Engineer: A lysine on one of the target's helices meets both the third helix and the tail of this 68-residue minibinder. The target is an acetyltransferase family protein from Gammaproteobacteria, possibly one domain of it.

Target sequence: MPSHISFKAFTPSNKNACLRIFDANCPTYFAENERADYAAFLENNPEGYDVCVYNNDIVGAYGLCGSDQEFRELNWILISPSAQGIGIGHEFLSRAIESARSLNLTQIKIAASHLSAPFFAKYGALEICEIPDGWGLGMHRIDMELNLS

Starting binder: SLAALAERAPGLSREERREAFREFQEVYRRQRESLRRNGASSEAFRELRDLQVEYAASFVDDDDPNSQ

A model of the two together, with the target as the first chain:
């Protein structure tokens, strides 16, 4: 585990910090049209969404969303370019899997992109379908399932 | 084979690696179905999953999962 990494629940005061991380990863990892979608997601104060703090800065966010009795959705995973390569992505997935298992869920559903899908496959996620340009022109949607059973 | 696809992945262009990853996942899916049809042990399924997990790393450019 990287030292000096901590997590806290997302609050509305974190919205702008999260949007700055989105902007720093756009257009490389996100289509520009997705900004409005992410802003709307954050405005609804999503339950189960966490921010990651490193050296007193918010450098990432992730969370399990939804209320289904058998699955959750792993939505809007972001890591600041300046904080990549120190194990934060691994921590996000480890925490998500542990949380899902503690809730006795059978599955985590992931709406990935063609760029991120191999990362989730490293944790056992399986591609279910691909929707070309599903997030926007050039940003393909890869629906994946991580089975916990 | 999963190993053969994973060995080639780092040498591919980004677009080629994306298509190779799709093939990799299809090979995994087919191998899992074969184990199911043949009544394979739980250990065989775990071994196949572990190989898939190990080899998937060859398709990742970055270790961090910026995603929707």
């Amino acid at each position: 585990m990287p030292s000096h990494i901590s997590f806290k629940a997302f609050t509305p005061s974190n919205k702008n910090a999260c949007l700055r991380i989105f902007d720093a990863n756009c257009p490389t990892y996100f289509a520009e049209n997705e900004r409005a979608d992410y802003a709307a997601f954050l405005e609804n104060n999503p339950e189960g969404y966490d921010v990651c703090v490193y050296n007193n800065d918010i450098v990432g966010a992730y969370g399990l969303c939804g209320s289904d009795q058998e699955f959750r959705e792993l939505n809007w995973i972001l890591i600041s370019p300046s904080a990549q390569g120190i194990g934060i992505g691994h921590e996000f997935l480890s925490r998500a899997i542990e949380s899902a298992r503690s809730l006795n869920l059978t599955q985590i559903k992931i709406a990935a992109s063609h760029l991120s899908a191999p990362f989730f496959a490293k944790y056992g996620a399986l591609e279910i379908c691909e929707i070309p340009d599903g997030w926007g022109l050039g940003m393909h949607r890869i629906d994946m399932e991580l089975n916990l059973s | 084979s999963l190993a053969a696809l994973a060995e080639r992945a780092p040498g591919l262009s980004r677009e080629e690696r994306r298509e190779a990853f799709r093939e990799f996942q299809e090979v995994y899916r087919r191998q899992r179905e074969s184990l199911r049809r043949n009544g394979a042990s739980s250990e065989a399924f775990r071994e196949l999953r572990d190989l898939q997990v190990e080899y998937a790393a060859s398709f990742v450019d970055d270790d961090d999962p910026n995603s929707q």

Analyst: That lysine is the target's K122. Every structure here is predicted, and each effect reflects a computed assessment of the interface rather than a measurement. Each trial mutates the parent sequence, the best binder so far, and is compared with it.

Engineer: What do D50E, P65L and S67G do together?

Analyst: D50, on helix 3, has no steady target contact. In the tail, P65 rests against the target's I77, I79, G89, F119 and F120, while S67 touches F120 and hydrogen-bonds to S116 and the I77 backbone. The variant ranks worse and has no reliable pose. Losing a proline and gaining a glycine may loosen the tail, though no mutation is isolated.

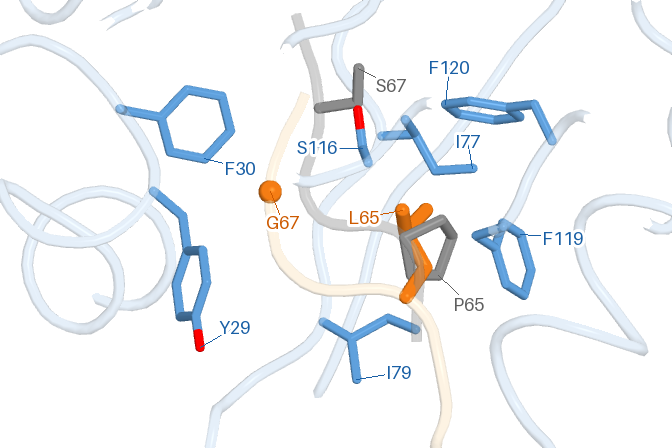
P65L and S67G are shown near target I77, I79, S116 and F120, with old side chains gray, new ones orange and target residues blue. Each close-up shows one of several predicted models, with close polar atoms joined by dashes; the discussion ignores those that don't recur across predictions.

Engineer: And V53F, on helix 3?

Analyst: V53 only grazes the target from A121 to G124. Predicted binding is improved, so F53 enters the parent sequence. The ring lies against target H90, K122 and Y123, probably filling space that valine cannot reach in this pose.

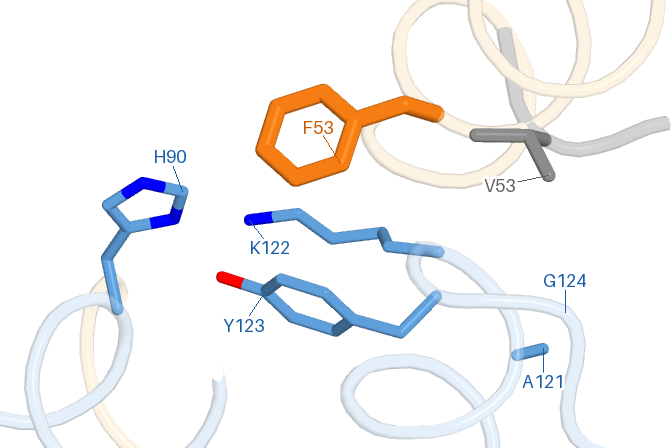
V53F is shown with target H90, K122 and Y123.

Engineer: What about S67M?

Analyst: Serine holds the tail to target I77, S116 and F120. Methionine ranks far worse, and the binder cannot be placed with confidence. The long side chain may not fit where serine sits, and it lacks the hydroxyl that bonds to S116.

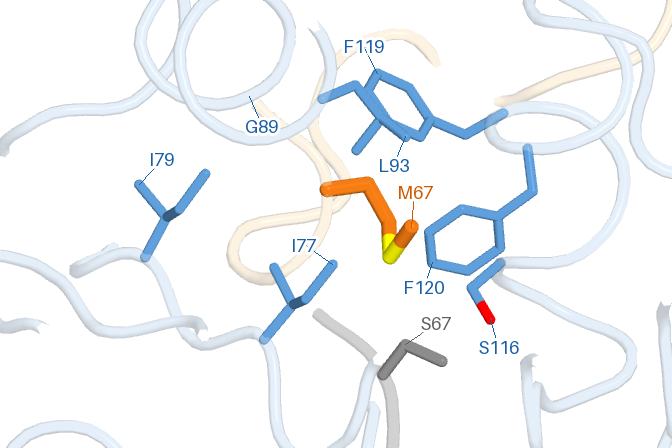
S67M is laid onto the earlier pose, near target I77, S116 and F120.

Engineer: How do R32V, Q52Y and F53V fare?

Analyst: R32, on helix 2, makes no lasting contact, Q52 hydrogen-bonds to the target's A121 backbone, and F53 touches its H90, K122 and Y123. The combination ranks better and becomes the parent sequence. The pose shifts: V32 meets target N147, Y52 bonds to the A121 backbone and covers G124, and V53 touches Y123. The binder's R36 and F45 also engage the target's end, N147 to S149, while R18 loses its salt bridges. The new contacts may outweigh the loss of F53, but no single mutation can take the credit.

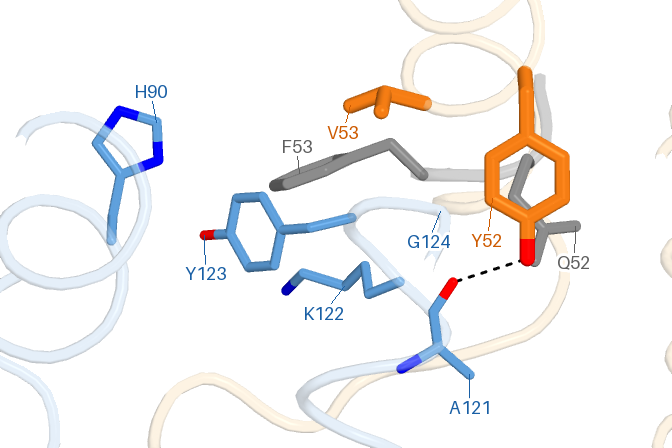
Q52Y and F53V are shown with target H90 and A121 to G124.

Engineer: Does R14P change anything?

Analyst: R14, on helix 2, has no steady partner on the target. Predicted binding is unchanged, and the parent sequence stays. Proline makes no contact either, which probably explains the tolerance.

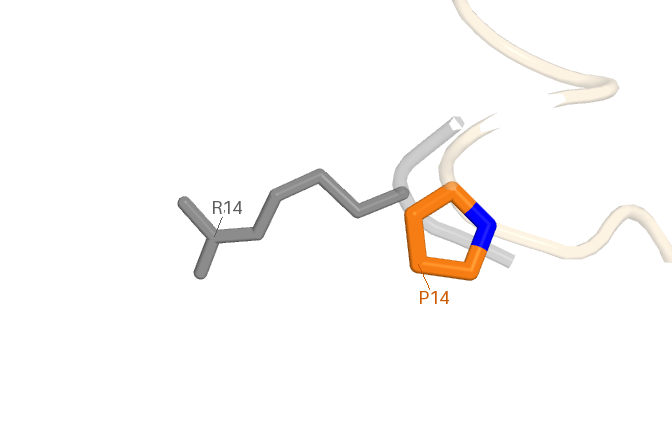
R14P is shown, with no target residue close enough to draw.

Engineer: And L51A?

Analyst: L51 sits on helix 3 without engaging the target. The mutation is predicted to be neutral and is not kept. Alanine also stays clear, so the interface seems not to need bulk here.

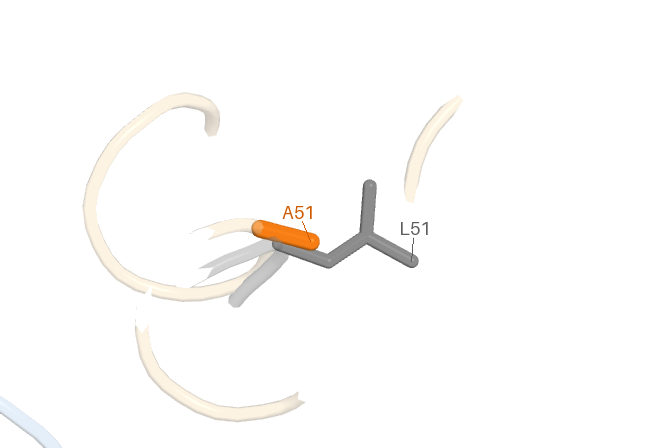
L51A appears with no target residue in drawing range.

Engineer: What happens with Y28M, F45Y and S67V?

Analyst: Y28, on helix 2, lies against target G124 and L126, and F45, on helix 3, against L148 and S149. S67 now only brushes target Y29 and Q84. The variant ranks about the same and is not carried forward. In a shifted pose, M28 keeps L126, but Y45, V32 and R36 let go of the target's end. V67 settles against target I77, A112 and F120, with a backbone hydrogen bond to I77. Gains and losses plausibly cancel.

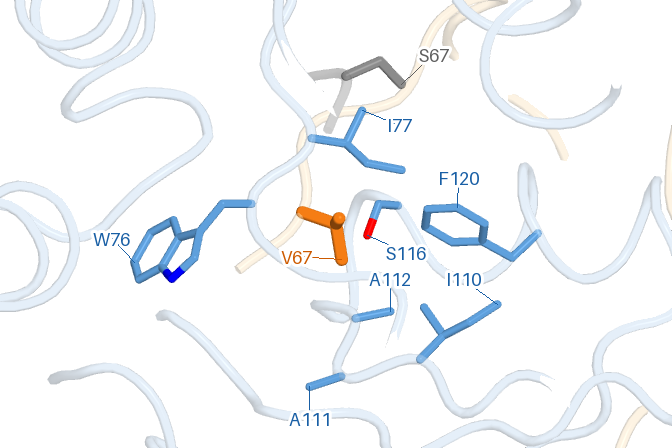
S67V is shown near target I77, A112 and F120, with the old binder laid onto the new pose.

Engineer: What about S42W, D63L and P65Y?

Analyst: S42, on helix 3, skims target L148 and S149. In the tail, D63 forms a salt bridge with target K122, and P65 nestles among I77, I79, F119 and F120. Predicted binding is greatly reduced, with no dependable pose. Tyrosine may be too large for the proline's site, though the other mutations could contribute.

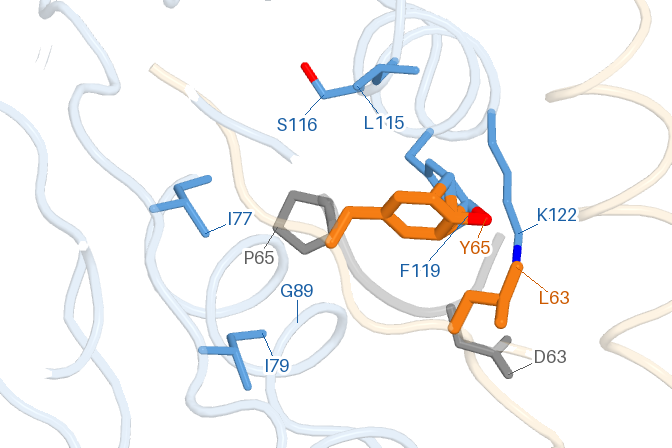
P65Y and D63L are shown with target I77, I79, F119 and K122.

Engineer: And R29K with F45Y and A56L?

Analyst: R29, on helix 2, touches target L126 and hydrogen-bonds to the E127 backbone. F45 contacts target L148 and S149, and A56, on helix 3, sits against K122. This set is predicted to be strongly deleterious, and its placement is uncertain. F45Y also occurs in a neutral combination, so lysine's shorter reach or leucine's bulk may matter more, but neither is tested alone.

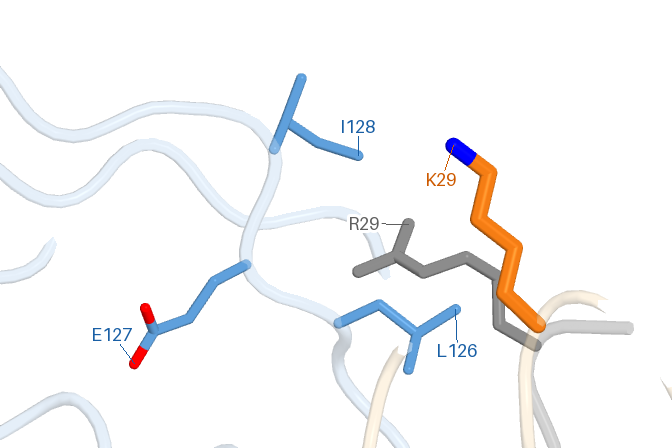
R29K is shown beside target L126, E127 and I128.

Engineer: How does R49V compare?

Analyst: R49, on helix 3, leans on target I97, close to the like charge of R101. Valine ranks worse. It makes only glancing contact with target R101, Y123 and N147, which suggests that arginine's long reach to I97 is worth more than relief from the repulsion.

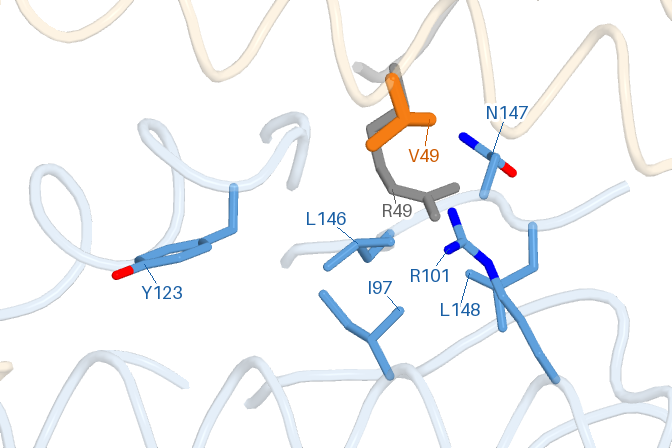
R49V is shown with target I97, R101, Y123 and N147.

Engineer: What does P65I do?

Analyst: P65 occupies the hydrophobic patch of target I77, I79, F119 and F120. With isoleucine, predicted binding is sharply reduced and no convincing pose emerges. Hydrophobicity alone seems insufficient. Proline's compact ring also restrains the backbone, and a need for that shape would fit the leucine and tyrosine variants too.

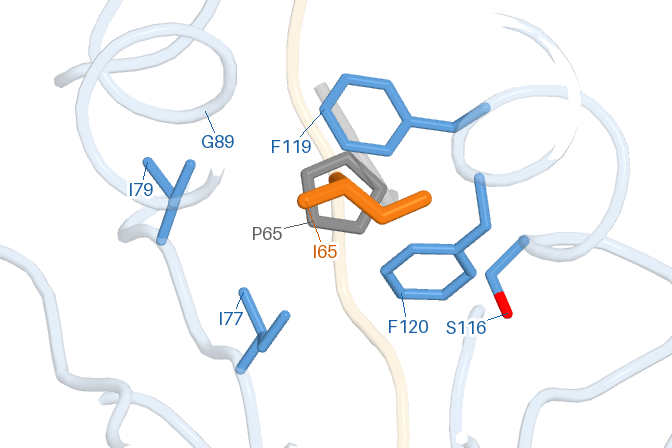
P65I is shown among target I77, I79, F119 and F120.

Engineer: And Y52V?

Analyst: Y52 hydrogen-bonds to the target's A121 backbone and lies over G124. The mutant ranks far worse. V52 has no steady contact, presumably because it is too short, and new contacts from the binder's Y28 and V32 do not make up for it.

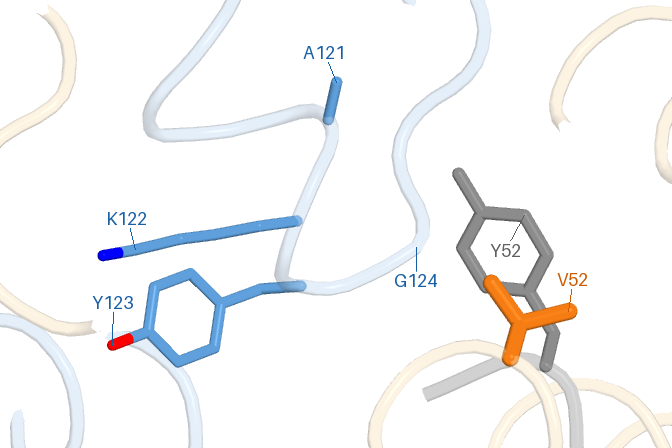
Y52V is shown with target A121 to G124.

Engineer: What about D63V?

Analyst: D63 pairs with the charge of target K122. Predicted binding is unchanged, and the parent sequence keeps aspartate. V63 just grazes target F119, while the binder's neighbouring D62 takes up the salt bridge to K122, which probably compensates.

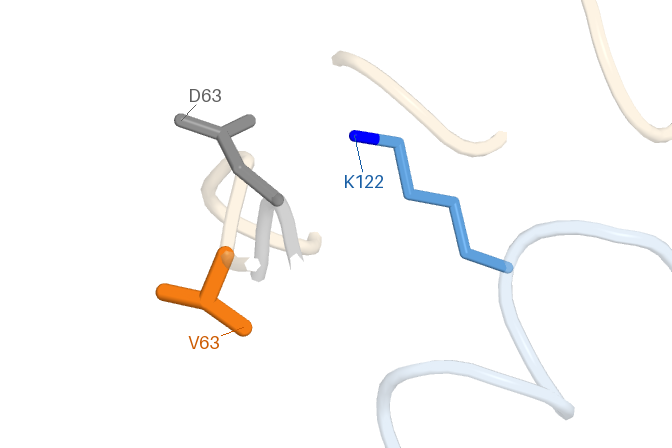
D63V is shown beside target K122.

Engineer: How does Y52F fare?

Analyst: The tyrosine offers its ring to target G124 and a hydrogen bond to the A121 backbone. Phenylalanine is predicted to be strongly deleterious. It still covers G124 but loses the bond. Since the two residues differ only by a hydroxyl, that group appears crucial in this pose, consistent with the valine result.

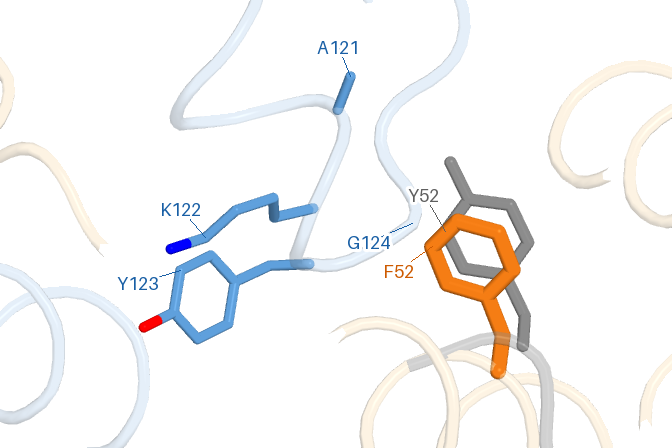
Y52F is shown with target A121 and G124.

Engineer: And A6G, on helix 1?

Analyst: A6 has no steady contact with the target. The mutation is predicted to be beneficial, and G6 joins the parent sequence. Glycine makes no contact either, so the interface does not explain the gain.

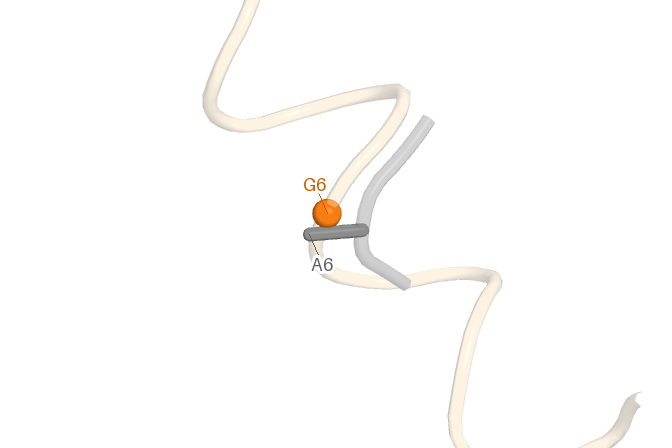
A6G is shown, with no target residue near enough to include.

Engineer: What comes of Q25F, R36S and S67M?

Analyst: On helix 2, Q25 lightly touches target A121, A125 and L126, and R36 hydrogen-bonds to N147 and the S149 backbone. S67 brushes target Y29 and Q84. The variant ranks far worse, without a trustworthy pose. S67M is already unfavorable alone in an earlier parent sequence, and serine probably cannot span R36's bonds, but the shares are unknown.

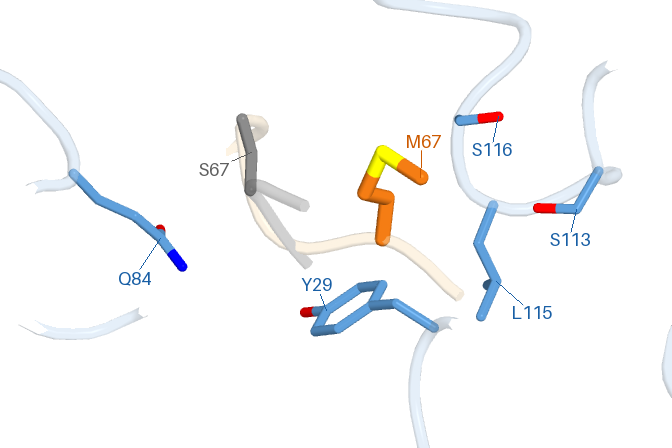
S67M is laid onto the earlier pose, near target Y29, Q84 and S116.

Engineer: What about V60R?

Analyst: V60, where the tail begins, rests on target P118 and K122. Predicted binding is much reduced, and no pose is reliable. Arginine would bring bulk and positive charge up to the target's lysine, a plausible cause.

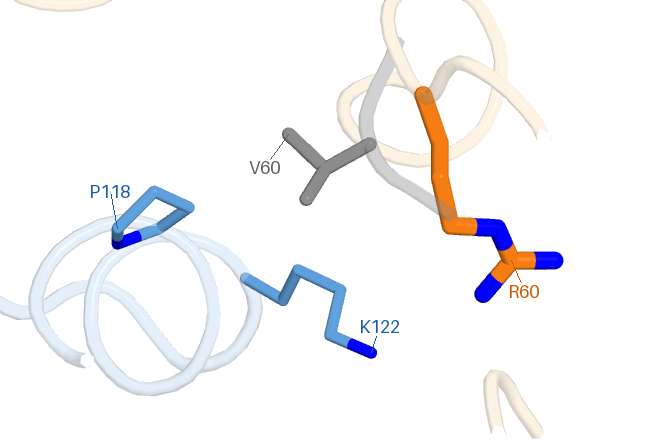
V60R is shown with target P118 and K122.

Engineer: And N66F?

Analyst: N66, in the tail, hydrogen-bonds to target N25 and the I79 backbone, bonds through its own backbone to Q84, and touches Y29. Phenylalanine ranks far worse. The ring moves onto target I79, S116, F119 and F120, and the binder's D63, D64 and P65 lose their contacts with K122, G89 and I79, respectively. It seems to compete for the proline's patch while giving up a polar anchor.

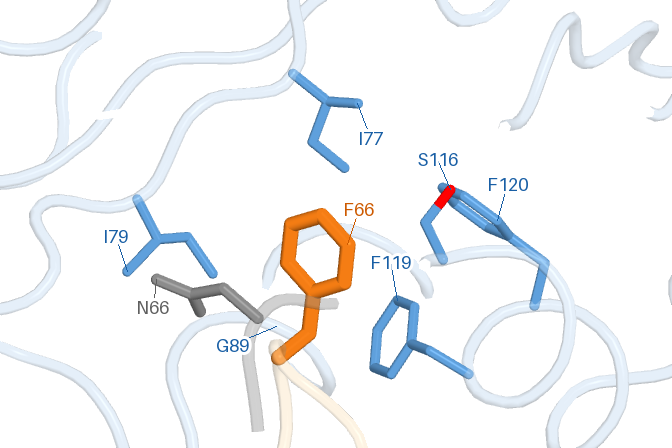
N66F is shown near target I79, S116, F119 and F120, with the old binder laid onto the new pose.

Engineer: How do Q25L, F45Y and Q68A compare?

Analyst: Q25 skims target A121, A125 and L126, F45 lies against L148 and S149, and Q68, at the tail's tip, scarcely reaches Y29. Together the mutations are predicted to be strongly deleterious. No confident placement emerges, and the old contacts do not single out a cause.

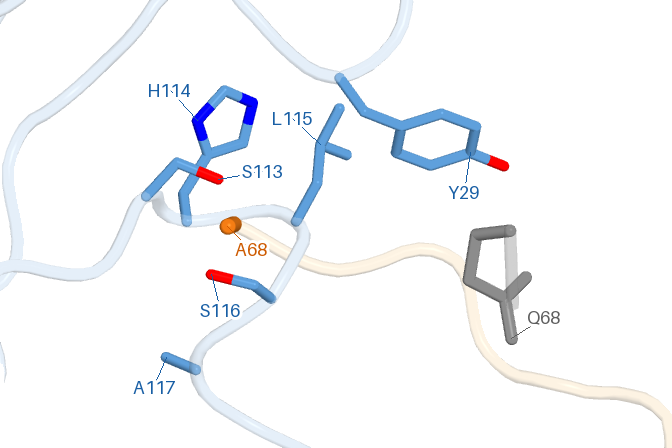
Q68A is laid onto the earlier pose, near target Y29 and S113 to A117.

Engineer: Which design is best overall?

Analyst: The one carrying A6G, R32V and Q52Y, with position 53 back at valine. It ranks far better than the start, and its interface is predicted with confidence.

Final binder: SLAALGERAPGLSREERREAFREFQEVYRRQVESLRRNGASSEAFRELRDLYVEYAASFVDDDDPNSQ

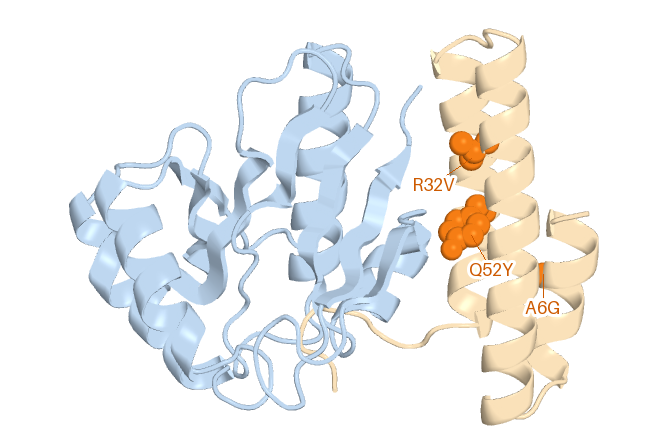
The final complex shows the target in pale blue and the binder in pale orange, with side chains that differ from the start as orange spheres.

Engineer: So what does this target want from a binder?

Analyst: The predictions favor tyrosine at binder position 52, with its ring over target G124 and its hydroxyl at the A121 backbone. In the tail, they favor proline at 65 against target I79, F119 and F120, asparagine at 66 bonding to N25 and the I79 backbone, and a small hydrophobic residue at 60 beside P118 and K122. An acidic partner for K122 can apparently sit at either 62 or 63.

They also favor arginine's reach at 49, toward target I97. The binder's V32, R36 and F45 hold the target's end, though that patch seems exchangeable for contacts elsewhere, and positions 14 and 51 tolerate the mutations tried. The things to avoid are losing the hydroxyl at 52, replacing the proline at 65, and placing arginine at 60, phenylalanine at 66 or methionine at 67.